Biochemist: The target is the Mg chelatase-related protein C-terminal domain-containing protein from Actinobacteria bacterium BACL15 MAG-120619-bin91.

Target sequence: MDRIDLRVQVEPVGRVDMARNELGESSQVIRERVIAARQVAEKRFAGMGWSLNSQIPARALRSTFQPERGAMNFLHDELDREHITARGLHKIIRTSWSFADLHGHSVPTMQDVQDAHAMRGKVEA

Starting minibinder: MRYWLTIRLRNVPVDPDRLLDAANARFPEILDVDQEDPDDVTLLALVDQPSLAAAIRLAADIVDGLIREFGLDDIPDSDISVSVVRSSS

Predicted starting complex, target first:
């Protein structure tokens, strides 16, 4: 498992030279993937009154835009065990849609949800 | 290596549509902007960097760019938080 759990409390942010090109062509490839993923979400929500996964209404997260059934069961178990709150559940589902869009999944998979769960838990403390 | 960045700016009620426009123009790393709490902005970004240290430096660059774009030069350091998580996929 190559997952690294790191939370960084940023000391006073000093000036950073943003003109450096150390980030190279791999950064451009990821930027293009991010842009494409945003376009997938925008198209999915055409006509619904929002354009971002973070804006999916709470009522829709458990119906039209719920993740796959096994992933939803996992989240309900986490809620029942009080490992997450209802607000946390909604944020995890919204984040899992962003992972799904990056991975080319039509709905968030168990992996997308588990990754979103792990990431949201680390930043909400 | 791929890294997920979560950037939280507290006490900064910035219009989400303006943030998205800035993301499209200047911060292509930003995948989503969450402002469910009216005083807080949370940004989700995906980056590809050769190391954790490089990902942290890029996160700082993004924060500095946001501060300049939205005129937040007086934001306290305690209102800025960054999380960097290595993507396993």

Structural biologist: The structures and binding effects here are all computed, and none is measured.

Biochemist: What happens when the binder takes E29A, E36V and D37E?

Structural biologist: Predicted binding is essentially unchanged, so the start remains the working design. The binder shifts, and all three positions lose their salt bridges: 29 to target Arg31, 36 to Arg87 and Lys91, and 37 to Arg87. These charge pairs appear dispensable here.

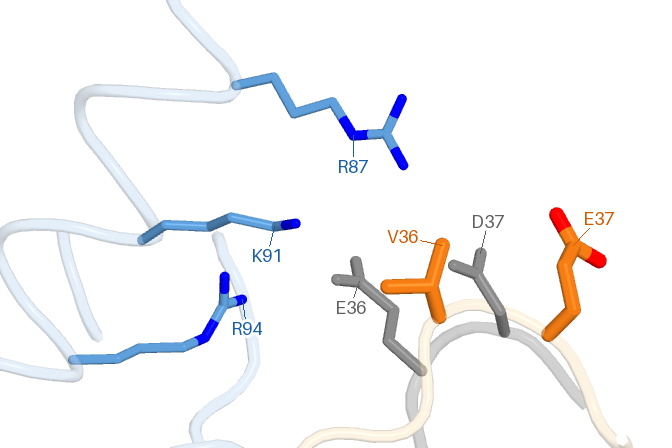
E36V and D37E near target Arg87, Lys91 and Arg94, with old side chains gray, new ones orange and target residues blue. The close-ups each come from a single predicted structure, whose polar contacts are dashed; the description keeps to bonds found in a majority of the models.

Biochemist: And W4Y with L46F, on the binder's first and third strands?

Structural biologist: Predicted affinity rises, and this becomes the working design. Tyr4 keeps tryptophan's contacts with target Phe99, Leu102 and Met119. Phe46 keeps leucine's with target Ile30 and Leu102, and adds Val34. Its ring may fill that hydrophobic patch better, though the pose moves and neither mutation is isolated.

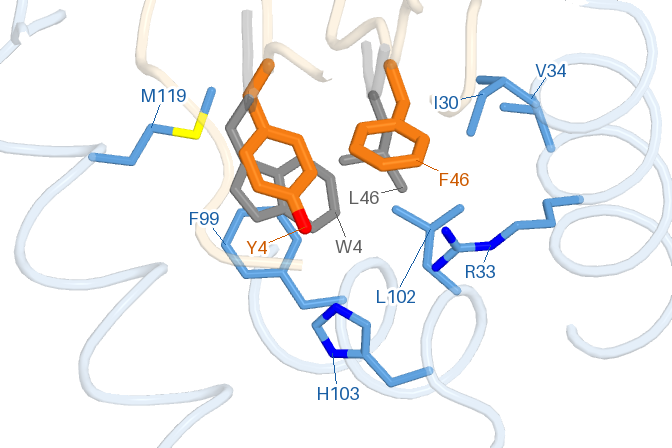
W4Y and L46F with target Ile30, Val34, Phe99, Leu102 and Met119.

Biochemist: What about D77Q and R86I?

Structural biologist: They are predicted to be neutral and are not kept. Neither loop position 77 nor position 86, on the fourth strand, touches the target consistently in this comparison.

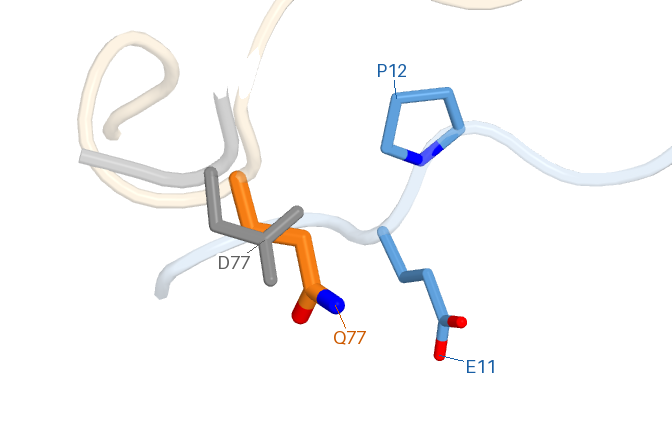
D77Q with target Glu11 and Pro12, the old binder overlaid on the new pose.

Biochemist: How do D17Q and N24A, in the first helix, fare?

Structural biologist: The pair is predicted to be beneficial, and both stay. Gln17, longer and uncharged, hydrogen-bonds to target Ser51, where aspartate had no lasting contact. Ala24 gives up asparagine's hydrogen bond to target Arg38, but the binder resettles and its Pro28 backbone bonds to that arginine. Binder Glu29 and Asp34 also regain salt bridges, so the benefit may be distributed.

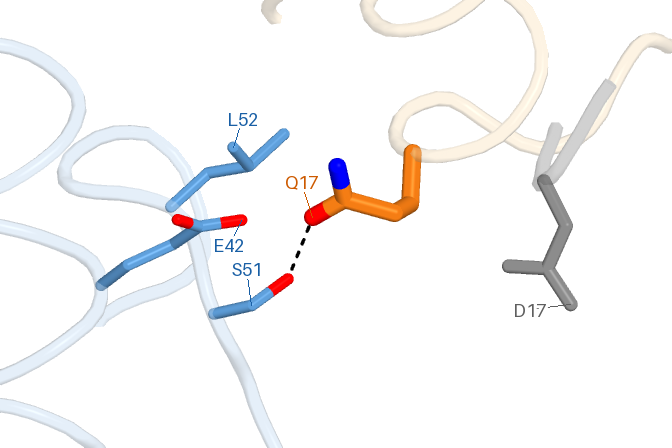
D17Q with target Glu42, Ser51 and Leu52, the old binder overlaid on the new pose.

Biochemist: What do D34M and V85I do?

Structural biologist: They make a better predicted binder, the new working design. On the second strand, Met34 trades a salt bridge to target Lys91 for contact with Thr95, while staying against Ser54. Ile85 rests on target Gln9 and Met119, where valine only grazed the surface. Added nonpolar contact at either site could be responsible.

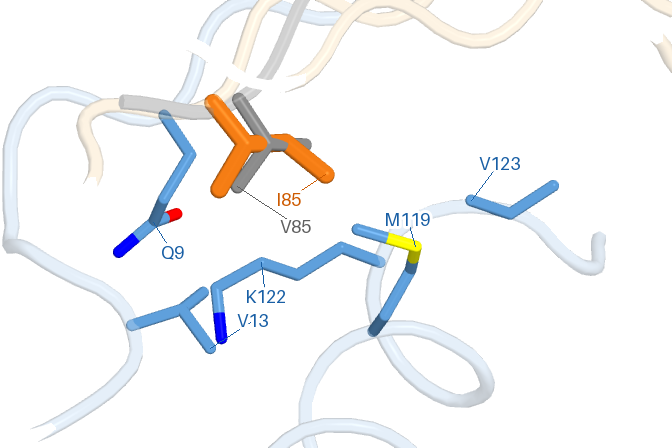
V85I with target Gln9, Val13, Met119, Lys122 and Val123.

Biochemist: Suppose we add L20F and D48E.

Structural biologist: Predicted binding is reduced, and both are dropped. Phe20, in the first helix, adds target Leu52 to its Arg38 contact, but binder Pro16 and Ala24 lose those same partners. Glu48, on the third strand, keeps its backbone bond to target Ser27 but loses aspartate's side-chain bonds there. Either change could contribute.

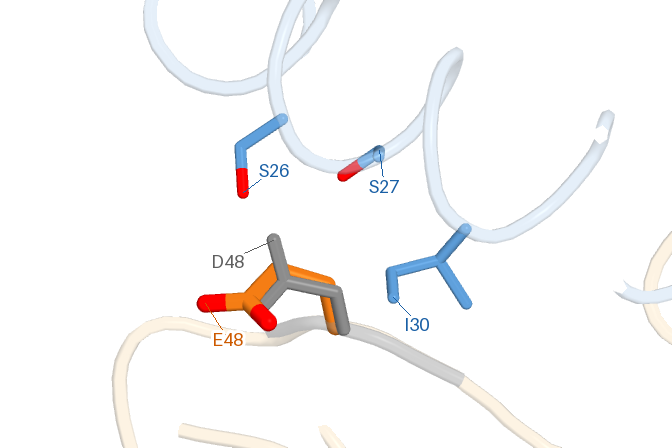
D48E with target Ser26, Ser27 and Ile30, the old binder overlaid on the new pose.

Biochemist: And F46M with S81K?

Structural biologist: Predicted affinity falls sharply, so neither is kept. Met46 touches the same target residues as phenylalanine, though perhaps less snugly. On the fourth strand, Ser81 only brushed target Asp5. Lys81 lies against it but brings positive charge near target Arg3 and Arg7, so repulsion is another plausible cause.

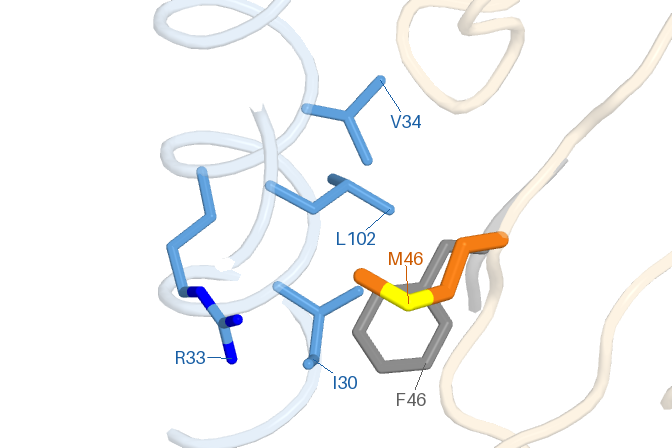
F46M with target Ile30, Arg33, Val34 and Leu102.

Biochemist: What comes of I80M and S87M?

Structural biologist: This is a poorer predicted binder, and it is set aside. Met80, like isoleucine, only skims target Ile4 and Asp5, while Met87 in the tail gains a faint contact with target Glu11. Binder Asp77 leaves target Ile4, but the contacts offer no clear explanation.

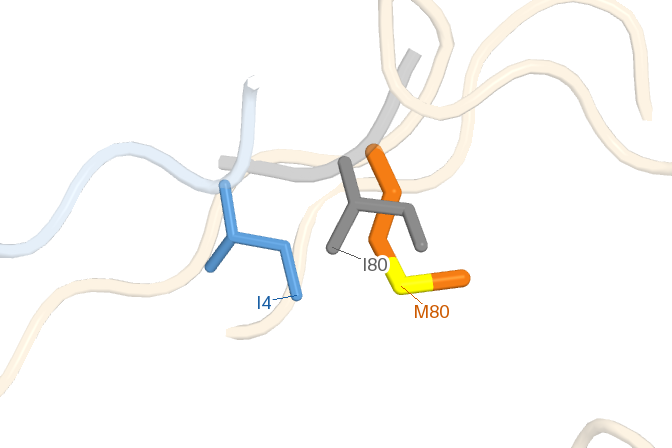
I80M beside target Ile4.

Biochemist: How about L52Q, S78R and V84S?

Structural biologist: Together they are predicted to be severely damaging and are discarded. Leu52, in the second helix, lay against target Val8, and polar glutamine loses that contact. The backbone bonds from loop position 78 to target Arg3, and from strand position 84 to Arg7 and Gln9, disappear as the pose shifts. Serine favors strands less than valine does, which may help undo the pairing between the chains.

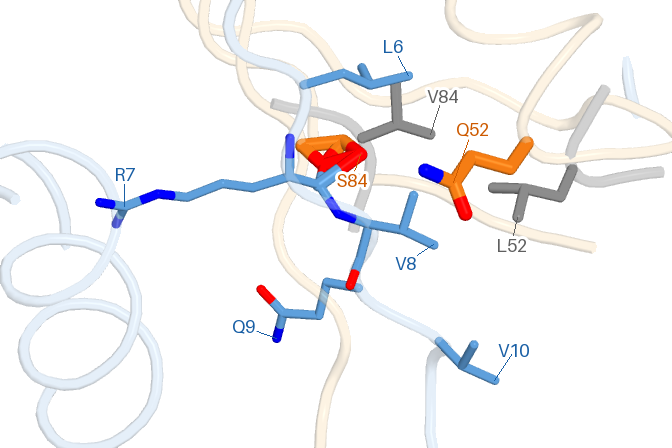
V84S and L52Q along the target stretch from Leu6 to Val10.

Biochemist: What is the effect of A24E with S88I?

Structural biologist: Predicted binding is greatly reduced, and the working design stands. Glu24 adds a salt bridge to target Arg38, which alanine simply rested against. In the tail, Ile88 grazes target Val13 and Gly14, whereas serine grazed Arg15. Binder Pro16 and Asp32 lose some contacts and gains appear elsewhere, leaving the size of the drop unexplained.

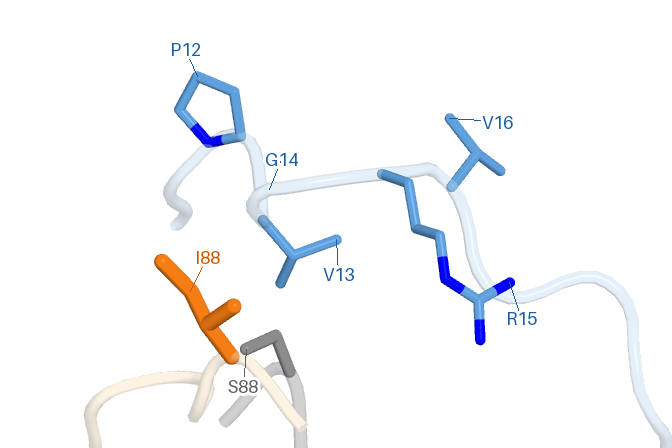
S88I beside the target loop from Pro12 to Val16.

Biochemist: And L20F paired with I30V?

Structural biologist: This variant is predicted to be tolerated, without earning a place. Phe20 again reaches target Leu52 while binder Pro16 and Ala24 lose contacts, so that exchange need not be costly. Loop position 30 bonds to target Arg38 through its backbone, which valine does just as isoleucine did.

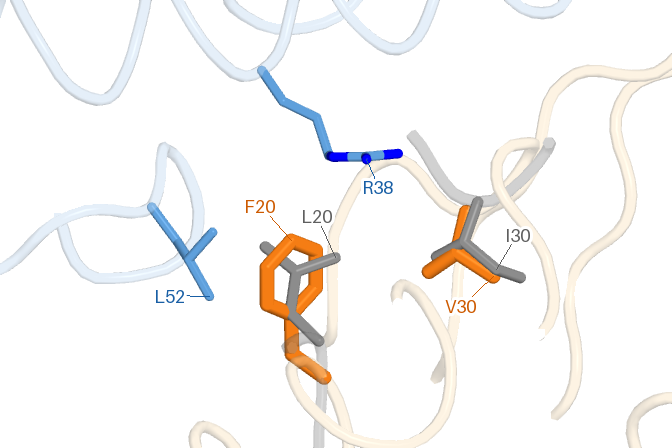
L20F and I30V with target Arg38 and Leu52.

Biochemist: What about D74G and S83H?

Structural biologist: Predicted affinity holds about level, and neither is adopted. Loop position 74 stays clear of the target. His83, on the fourth strand, lies against target Arg7 and Val123, which serine hardly reached, but the extra contact brings no evident gain here.

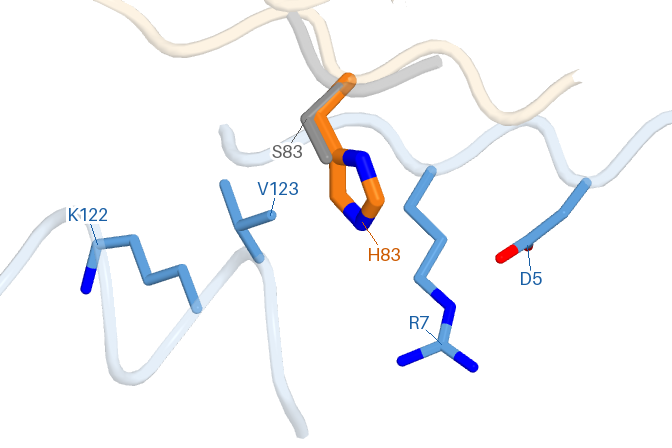
S83H with target Asp5, Arg7, Lys122 and Val123.

Biochemist: How does the binder respond to F46W, V47M and S88R?

Structural biologist: It becomes a much poorer predicted binder, so all three are left behind. Trp46 adds target Arg33 to phenylalanine's contacts, Met47 grazes target Ile30 as valine did, and Arg88 forms a salt bridge with target Asp115. However, binder Tyr4 loses target Leu102, and binder Asp48 loses contacts with Ser27. The bulky tryptophan may crowd its neighbors, though it is not tested alone.

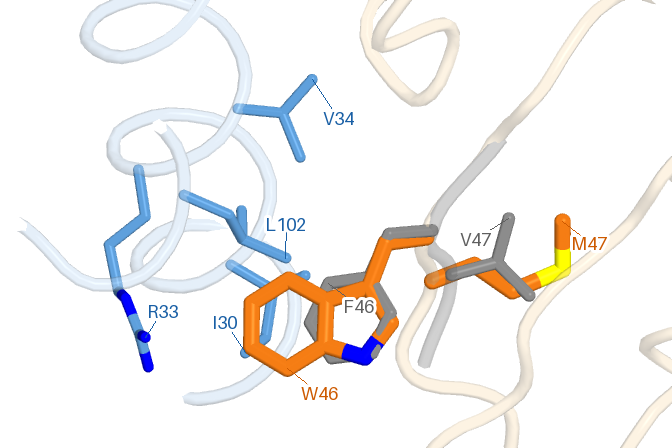
F46W and V47M with target Ile30, Arg33, Val34 and Leu102.

Biochemist: And T6V, D37E and S83H together?

Structural biologist: Predicted binding is improved, making this the working design. On the first strand, Val6 replaces threonine's hydroxyl with a methyl and adds target Met119 to its Val123 contact. Glu37 bridges to target Lys91 as well as Arg87, and His83 again meets Arg7 and Val123. S83H and D37E each appeared in neutral variants, which hints at Val6 or the combination.

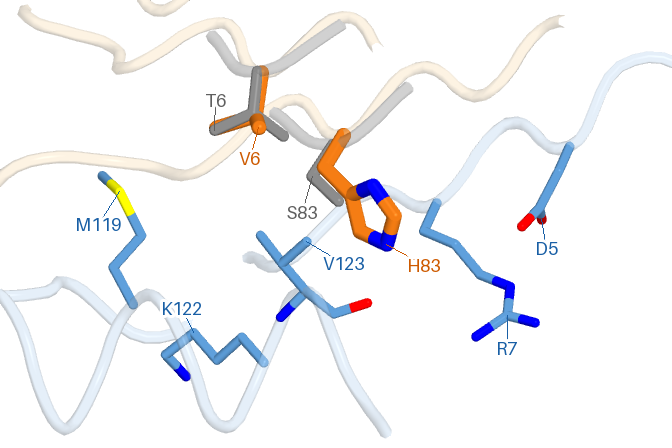
S83H and T6V with target Asp5, Arg7, Met119, Lys122 and Val123.

Biochemist: What happens with I30V and D32E?

Structural biologist: They are predicted to be neutral and are not carried forward. Val30 preserves the backbone bond to target Arg38. On the second strand, Glu32 keeps aspartate's hydrogen bond to target Ser98 and swaps Asn53 for Ser54. This polar patch seems to accept either acid.

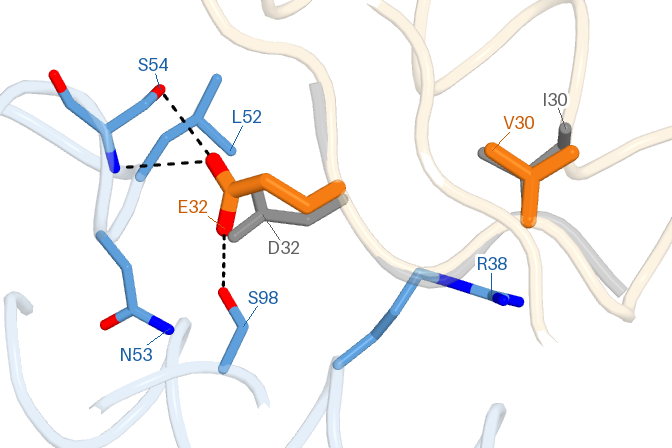
D32E and I30V with target Arg38, Leu52, Asn53, Ser54 and Ser98.

Biochemist: And I30L with S78V?

Structural biologist: The pair is predicted to be strongly deleterious and is dropped. Leu30 retains the backbone bond to target Arg38, while position 78 moves from brushing target Arg3 to brushing Asp5. The pose shifts, and binder Val6 and His83 both lose target Val123. Both variants replacing Ser78 fare badly, so that loop may need a small polar residue, but each carries other mutations.

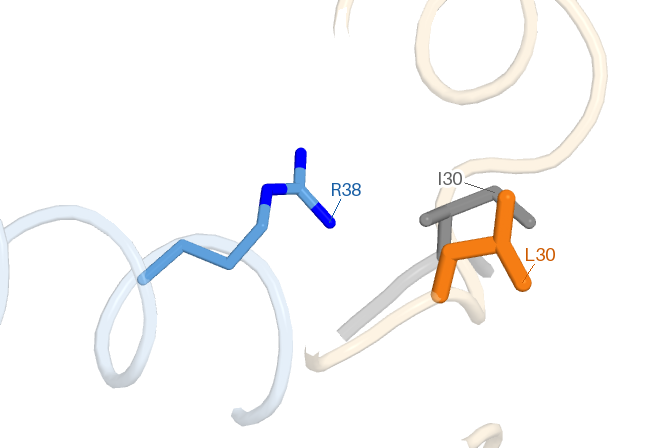
I30L beside target Arg38.

Biochemist: What do P16V, V41H and V82I give?

Structural biologist: Predicted affinity falls, and the working design stays. Val16, in the first helix, loses proline's contact with target Leu52. Position 41 remains off the interface, and Ile82 keeps valine's backbone bonds to target Asp5 and Arg7 and its contact with Leu6. Binder Asp48 also loses bonds to target Ser27, so no single cause stands out.

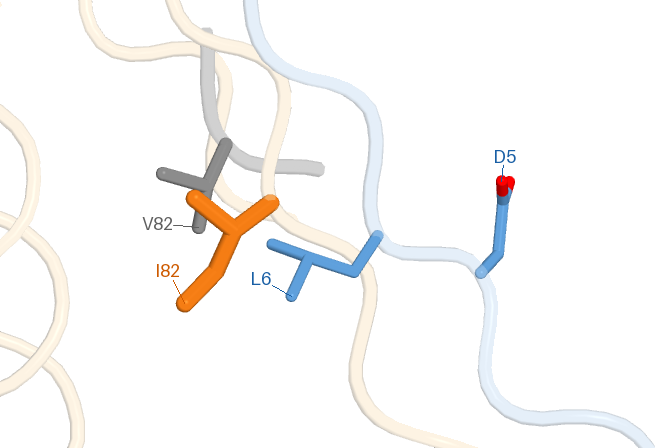
V82I with target Asp5 and Leu6.

Biochemist: What about D48E, D74G and S88N?

Structural biologist: Predicted binding is about unchanged, so they are not adopted. Glu48 stays against target Ser27 and Ile30 without aspartate's hydrogen bonds, and Gly74 remains out of contact. Ser88 bonded to the backbone of target Val13 and Arg15, whereas Asn88 bonds to Val13 and Gly14 and lies more broadly along that loop. That may offset the loss, or the bonds at 48 may matter little.

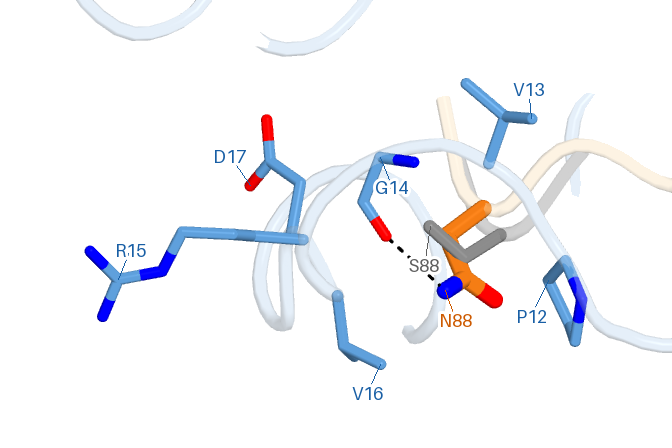
S88N along the target loop from Pro12 to Asp17.

Biochemist: Which design comes out best overall?

Structural biologist: The one carrying W4Y, T6V, D17Q, N24A, D34M, D37E, L46F, S83H and V85I. It is a far better predicted binder than the start, with a confidently modelled interface.

Final sequence: MRYYLVIRLRNVPVDPQRLLDAAAARFPEILDVMQEEPDDVTLLAFVDQPSLAAAIRLAADIVDGLIREFGLDDIPDSDISVHVIRSSS

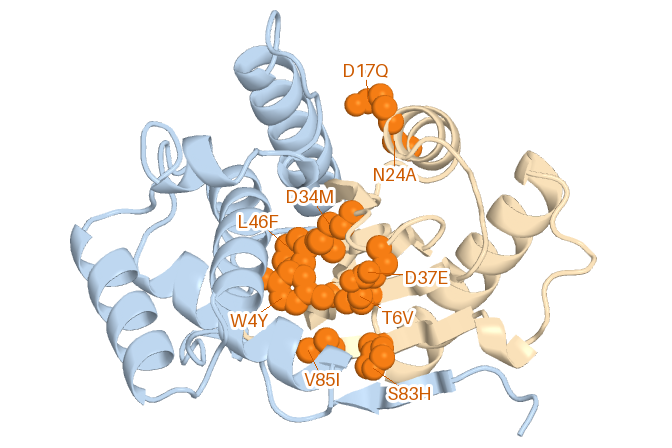
The final complex, with the target pale blue, the binder pale orange and side chains that differ from the start as orange spheres.

Biochemist: So what does this target want from a binder?

Structural biologist: The predictions favor a hydrophobic face against the target's helices. Binder Tyr4 covers target Phe99 and Leu102, Phe46 covers Ile30, Val34 and Leu102, and the aliphatic Val6, Leu31 and Leu44 extend that face. They also favor strand pairing, with the binder's backbone from Ile80 to Arg86 bonding along target Asp5 to Gln9. Strand-forming residues such as Val84 and Ile85 suit this edge, with binder Leu52 against target Val8.

Around the rim, the preferred binder has Pro16 against target Leu52, Gln17 bonding to Ser51, a small Ala24 beside Arg38 and Met34 against Ser54. It has acids at 32, 37 and 48, facing target Ser98, the Arg87 and Lys91 pair, and Ser27 respectively. Small polar residues appear to suit binder positions 78 and 88.

The predictions argue against lysine at 81 near the target's arginines, polar replacements at 52 and 84, methionine or tryptophan at 46, and isoleucine or arginine at 88. These warnings all come from combined mutations, so individual blame is uncertain. An added salt bridge is no guarantee either, since variants that gain one can still be much poorer predicted binders.